Scientist: The target is a UpxY family transcription antiterminator from Mucilaginibacter pallidiroseus, possibly just one domain of it, and the binder is a nanobody, numbered sequentially along its chain.

The target sequence: MKSPNDPNWMVLYTRSKWEKKVNRLLNDQNIVAYCPLVKTSKKWVDRQKVVEIPLFNSYIFVYARHLDLEKIVQTTGVVTYISYCGKPAIVRGQDIENIRAMVNKYHDLQAIPLQNLNIGDEAAILSGPWNNYQGAIQKINGKSVVMILKSMNYALTIRTDLQTLTPISKRN

The starting nanobody: DVQLQASGGGSVQAGGSLRLSCVASQNIVSKSVLGWYRQVPGSQRERVALIDEYFTMYAGSVEGRFTISRDNAKNSIYLQMNNLKPEDSAVYYCRAINSNDYWGQGTQVTVSS

This is the structural model for those sequences.
Amino acid sequence: MKSPNDPNWMVLYTRSKWEKKVNRLLNDQNIVAYCPLVKTSKKWVDRQKVVEIPLFNSYIFVYARHLDLEKIVQTTGVVTYISYCGKPAIVRGQDIENIRAMVNKYHDLQAIPLQNLNIGDEAAILSGPWNNYQGAIQKINGKSVVMILKSMNYALTIRTDLQTLTPISKRN
Amino acid sequence: DVQLQASGGGSVQAGGSLRLSCVASQNIVSKSVLGWYRQVPGSQRERVALIDEYFTMYAGSVEGRFTISRDNAKNSIYLQMNNLKPEDSAVYYCRAINSNDYWGQGTQVTVSS
């Protein structure tokens, strides 16, 4: 059994629009935190502006010991930590790197819960070999899926011209 | 009893390069999340870079200029700093995080314009 002193990546649930502030507050305490930010264009009065917004609304990743979570959630703007089966939800270090790579690779990346996809698309993703999928783009609800974070029940999507899409091969 | 010994700091002209090293007294580098932090007097310590088995992360102000790396066989953590700017001047600290949280003693980097 792993010691409570063994650190892991875990997920904090924050107040809406507090993700960047919580990230700063955690780093001020020398707590390792990661708030993935996506570059997106925002209409401004007389031009387009590129801004960085959180990929996951109200979520921030923290690398800490389980025993430290109760103190960490006292940080202003943190509501709680995310639990799975009565224990903190654990995110693999590889998933953290994969998220980081995707936010650097794609403009206008979005994270969509798998349950918000069409029932057929969700079932195909969950039943197929799509665990943490990175590769061929599959169009779902007018968006192109570029990665599946199956352990978190999320899909990362982009809006893409159809000319740049590579069809996902449906295999038996 | 683990100690982290940082070195490689010094004075350099803007645009120059430095390579920081941090040696652990025990075999912990392969089992840890490793980092470099920096601190200007009167300010809070800020994260510059992290590395572990799977990922690397950089502060936006240093991305593309700095590279964190490790050598598990030598129990060492490195920070290659290229295209240095006066605002990079600080004391740089290495860090190793496992079930314990270890910090190096720091090494001064001074970048003159």

What does the site look like?

Colleague: It spans the target's strand residues W9 and Y63, helical stretches around D28 and from G93 onward, and loops that include N5, N30 and V32. All the structures and binding outcomes here are computed predictions, not measurements.

Scientist: Is the substitution V33->A, in the binder's CDR1, predicted to be harmful or helpful to the complex?

Colleague: Very helpful, and this variant becomes the baseline. Valine and alanine both rest against the target's Y63. A lone methyl group may let that ring sit more comfortably than branched valine does.

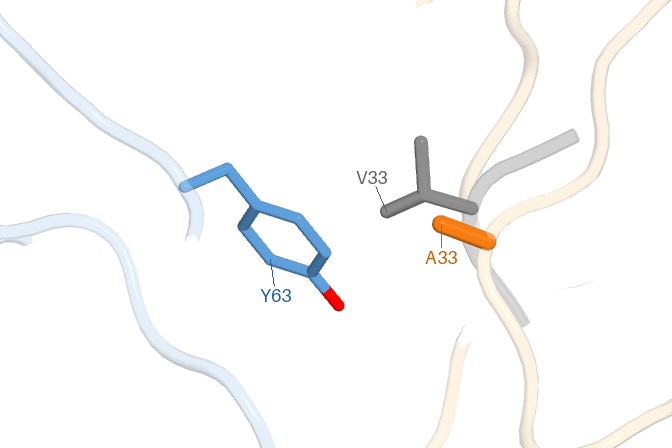
V33->A beside target Y63, with the old side chain gray, the new one orange and target residues blue, as in all the close-ups. Only one of the repeated predictions is pictured each time, with dashes for its possible hydrogen bonds; the text counts only contacts that most of the models share.

Scientist: Does Y54->G in CDR2 improve predicted binding, or is it a liability?

Colleague: It's a serious liability, so the baseline stays. The tyrosine lies against the target's helical G93 and Q94, whereas the glycine variant has no reliable placement. Removing the side chain may both cost contact and loosen the loop.

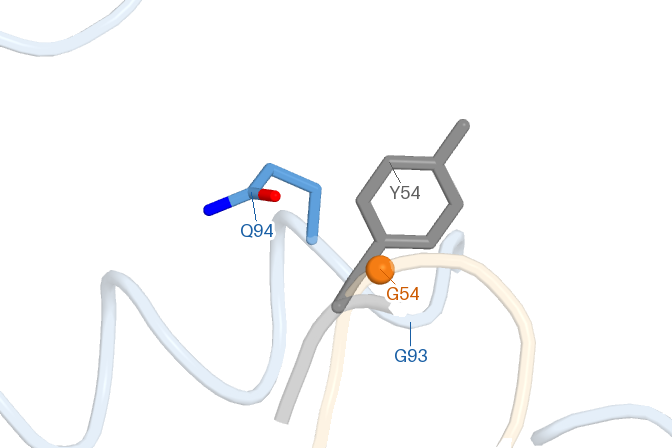
Y54->G with target G93 and Q94.

Scientist: Assume L34->M were introduced in CDR1. Is binding predicted to drop?

Colleague: No, it's predicted to rise, and we keep the methionine. Neither side chain touches the target consistently, but the binder's T56 gains a backbone hydrogen bond to target E97. The effect is presumably indirect, perhaps through packing inside the nanobody.

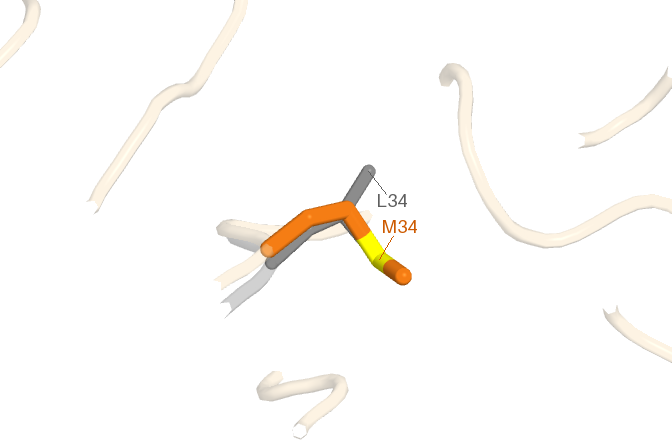
L34->M, with no target residue near enough to draw.

Scientist: Suppose F55->L were present in CDR2. Would this become a poorer binder?

Colleague: Yes, a much poorer one in the prediction. Phenylalanine contacts the target's W9, G93 and E97. Leucine retains W9 and E97 but trades G93 for I96, and the bond from binder T56 to E97 disappears. A flat ring probably fills this space between strand and helix better.

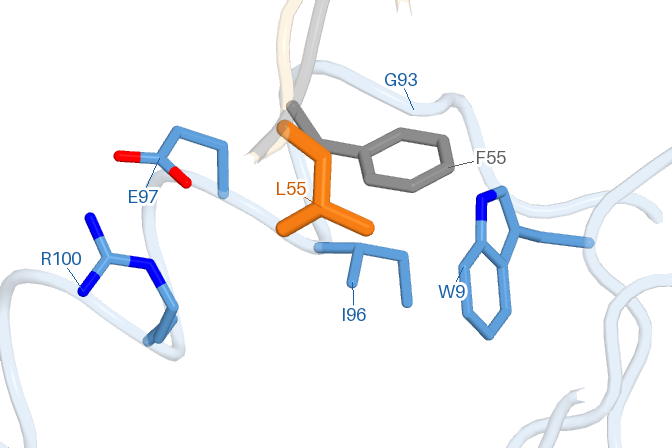
F55->L among target W9, G93, I96, E97 and R100.

Scientist: Is F55->N expected to harm or help the complex?

Colleague: To harm it badly, so phenylalanine remains. The ring's contacts with target W9, G93 and E97 give way to an uncertain binding arrangement. A small polar amide is likely a poor partner for tryptophan's broad face.

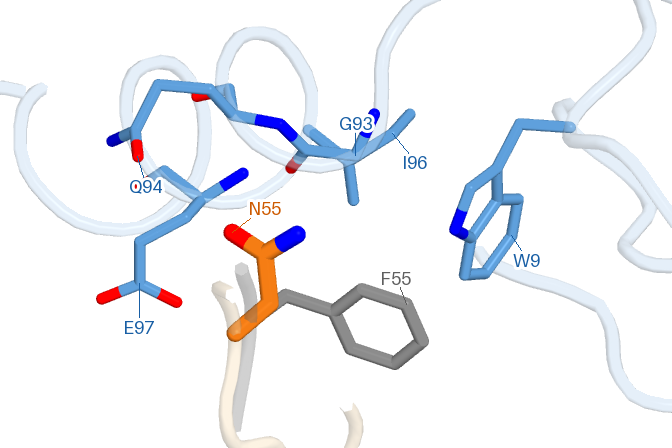
F55->N overlaid on the earlier design's pose, with target W9, G93, Q94, I96 and E97.

Scientist: Do F55->W and M57->L together, both in CDR2, improve binding, or are they a liability?

Colleague: They improve predicted binding, and both enter the baseline. Tryptophan keeps phenylalanine's partners and also reaches the target's Y63 and I96. Leucine, like methionine, nestles against target W9 and Y34. The binder's framework E63 also gains a hydrogen bond to target N104. The larger ring is a plausible contributor, but neither substitution can be credited separately.

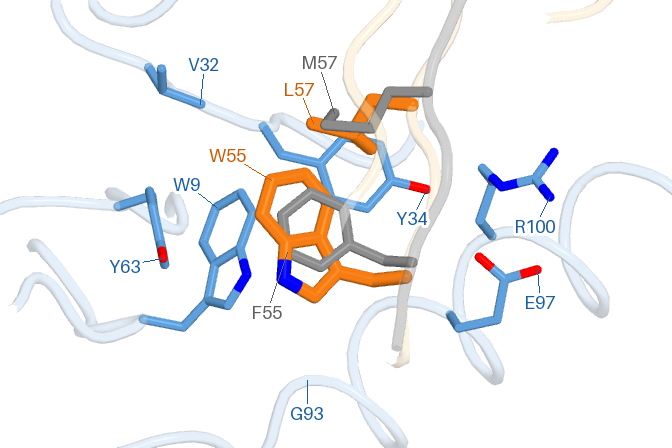
F55->W and M57->L with target W9, V32, Y34, Y63, G93, E97 and R100.

Scientist: Assume we add Y54->L. Is binding predicted to drop?

Colleague: Yes, it's predicted to drop, so we keep tyrosine. Leucine still meets the target's G93 but no longer Q94, though that needn't be the cause. A purely greasy, branched side chain may simply suit this spot less well.

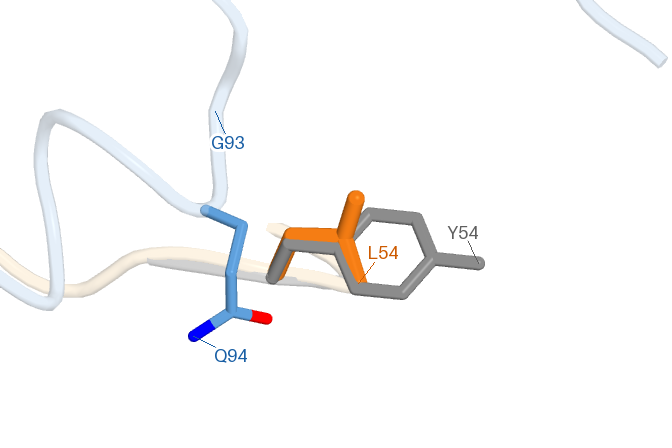
Y54->L beside target G93 and Q94.

Scientist: Suppose it were Y54->R instead. Would the binder be poorer?

Colleague: Yes, far poorer by prediction, and the baseline holds. Where tyrosine sits against target G93 and Q94, arginine yields no dependable model of the complex. Its length and charge may be hard to accommodate there.

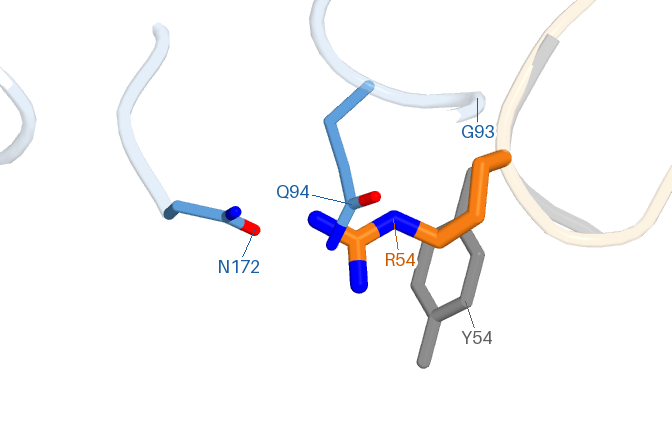
Y54->R overlaid on the earlier design's pose, with target G93, Q94 and N172.

Scientist: Is R95->E in CDR3 harmful or helpful?

Colleague: Very harmful, as modelled, so arginine stays. It leans on the target's N30 and hydrogen-bonds to its backbone, while glutamate makes no lasting contact. Binder R47 also loses its bond to the backbone of target A33, and binder S99 lets go of target N5 and R65. New contacts, binder R47 with target V32 and binder D52 with target Y63, don't compensate. Glutamate is shorter and can't donate a hydrogen bond to a backbone carbonyl, which may unsettle this whole side.

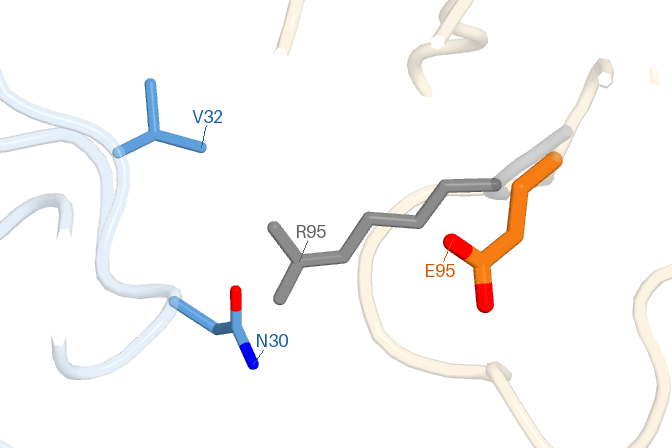
R95->E near target N30 and V32.

Scientist: Does L57->H improve binding, or is it a liability?

Colleague: It's a major predicted liability, and we leave it out. Leucine fits against the target's W9 and Y34, but with histidine the complex can't be placed with confidence. That aromatic patch seems to prefer a nonpolar chain, such as leucine or methionine, to a polar ring.

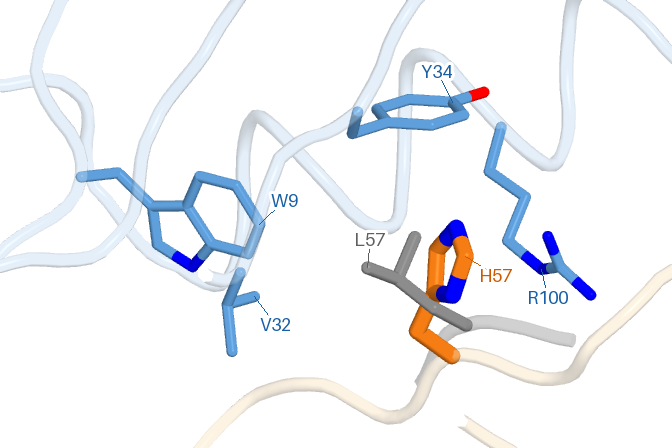
L57->H with target W9, V32, Y34 and R100.

Scientist: Assume L50->F and Y54->M were introduced together in CDR2. Is binding predicted to drop?

Colleague: Yes, sharply, so neither is kept. In the baseline, L50 touches target V32 and Y54 touches G93 and Q94; the variant's position is uncertain. Phenylalanine might crowd V32, or methionine might be a poor stand-in for tyrosine, but the pair can't tell us which.

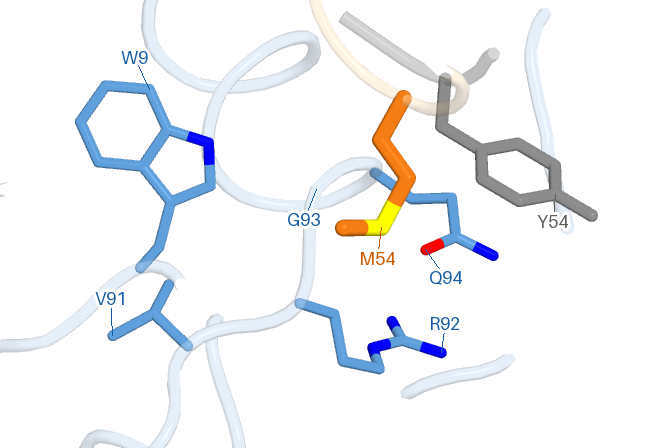
Y54->M overlaid on the earlier design's pose, with target W9, V91, R92, G93 and Q94.

Scientist: Suppose S99->R were present in CDR3. Would this become a poorer binder?

Colleague: No, it's predicted to be about as good as before, and the baseline is unchanged. Arginine preserves serine's contact with target N5 and its backbone hydrogen bond to R65, and adds a salt bridge with D6. If that charge pair is exposed to water, it may be worth little.

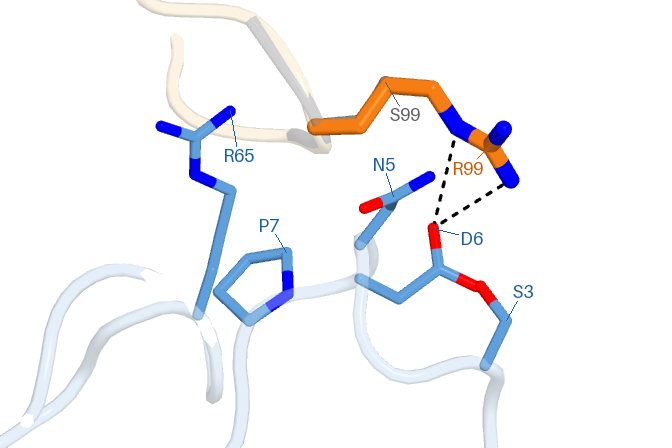
S99->R with target S3, N5, D6, P7 and R65.

Scientist: Is Y54->S harmful or helpful?

Colleague: Neither; it's predicted to be roughly neutral, and tyrosine stays. Serine keeps the contact with target G93 and loses Q94, just as leucine does, so losing Q94 can't by itself explain leucine's result. Serine and tyrosine share a hydroxyl, but the contacts don't show why these two are tolerated.

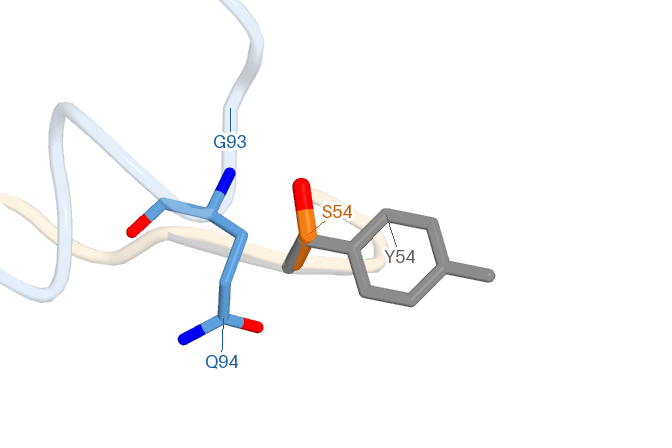
Y54->S beside target G93 and Q94.

Scientist: Does N98->W in CDR3 improve binding, or is it a liability?

Colleague: Neither; it's neutral in the prediction, so we don't adopt it. Asparagine only grazes the target's P7. Tryptophan brushes N5, P7 and R65, while binder S99 loses its contact with N5. The ring apparently finds nowhere to bury itself.

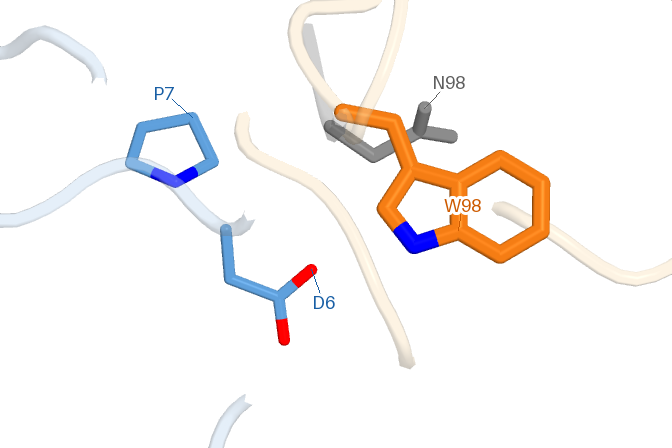
N98->W near target D6 and P7.

Scientist: Assume W55->F and S99->Y were introduced together. Is binding predicted to drop?

Colleague: Yes, steeply, and the baseline stands. W55 spans the target's W9, Y63, G93, I96 and E97, and S99 meets N5 and R65, but the variant has no trustworthy placement. Phenylalanine serves in earlier baselines, though alongside M57, so the smaller ring, the tyrosine or both could be responsible.

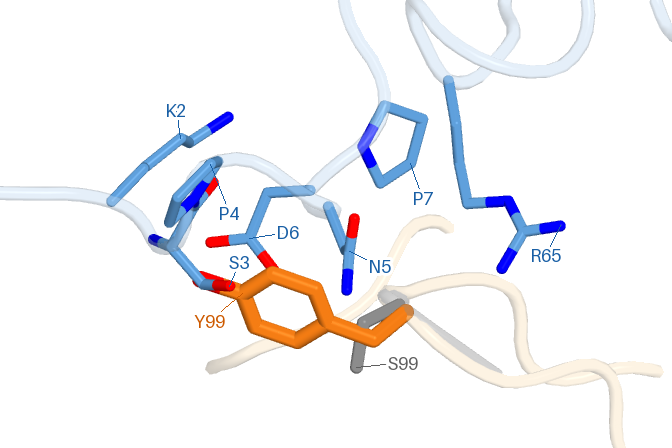
S99->Y overlaid on the earlier design's pose, with target K2, S3, P4, N5, D6, P7 and R65.

Scientist: Which design comes out best overall?

Colleague: The one carrying V33->A, L34->M, F55->W and M57->L. It's predicted to bind far better than the start, with a confidently modelled interface.

Its sequence: DVQLQASGGGSVQAGGSLRLSCVASQNIVSKSAMGWYRQVPGSQRERVALIDEYWTLYAGSVEGRFTISRDNAKNSIYLQMNNLKPEDSAVYYCRAINSNDYWGQGTQVTVSS

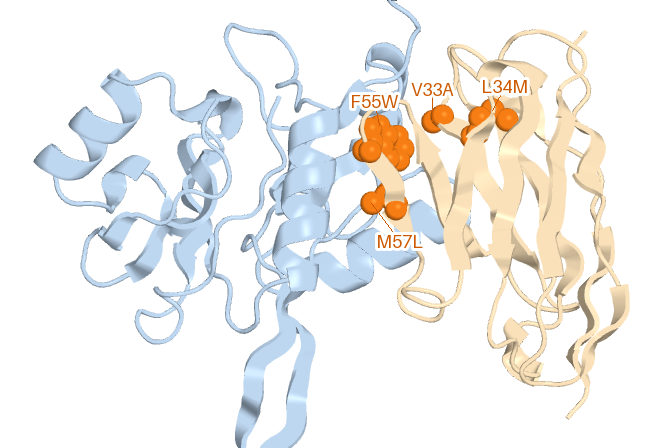
The final complex, with the target pale blue, the binder pale orange and side chains that differ from the start as orange spheres.

Scientist: So what does this target want from a binder?

Colleague: The predictions favor a nonpolar core around the target's W9, Y34 and Y63: a large aromatic at binder position 55, leucine or methionine at 57, and a small alanine at 33. Methionine at 34 seems to help indirectly, and position 54 accepts tyrosine or serine.

Around that core, they favor keeping binder R95 against target N30. The best model also has binder R47 hydrogen-bonded to target N27 and A33, the backbone of binder T56 bonded to target E97 and R100, and binder E63 paired with target R100 and N104, though no substitution tests those binder positions.

They argue against leucine or asparagine at 55, histidine at 57, glutamate at 95, and glycine, leucine or arginine at 54. Tryptophan at 98 or arginine at 99 brings no expected gain.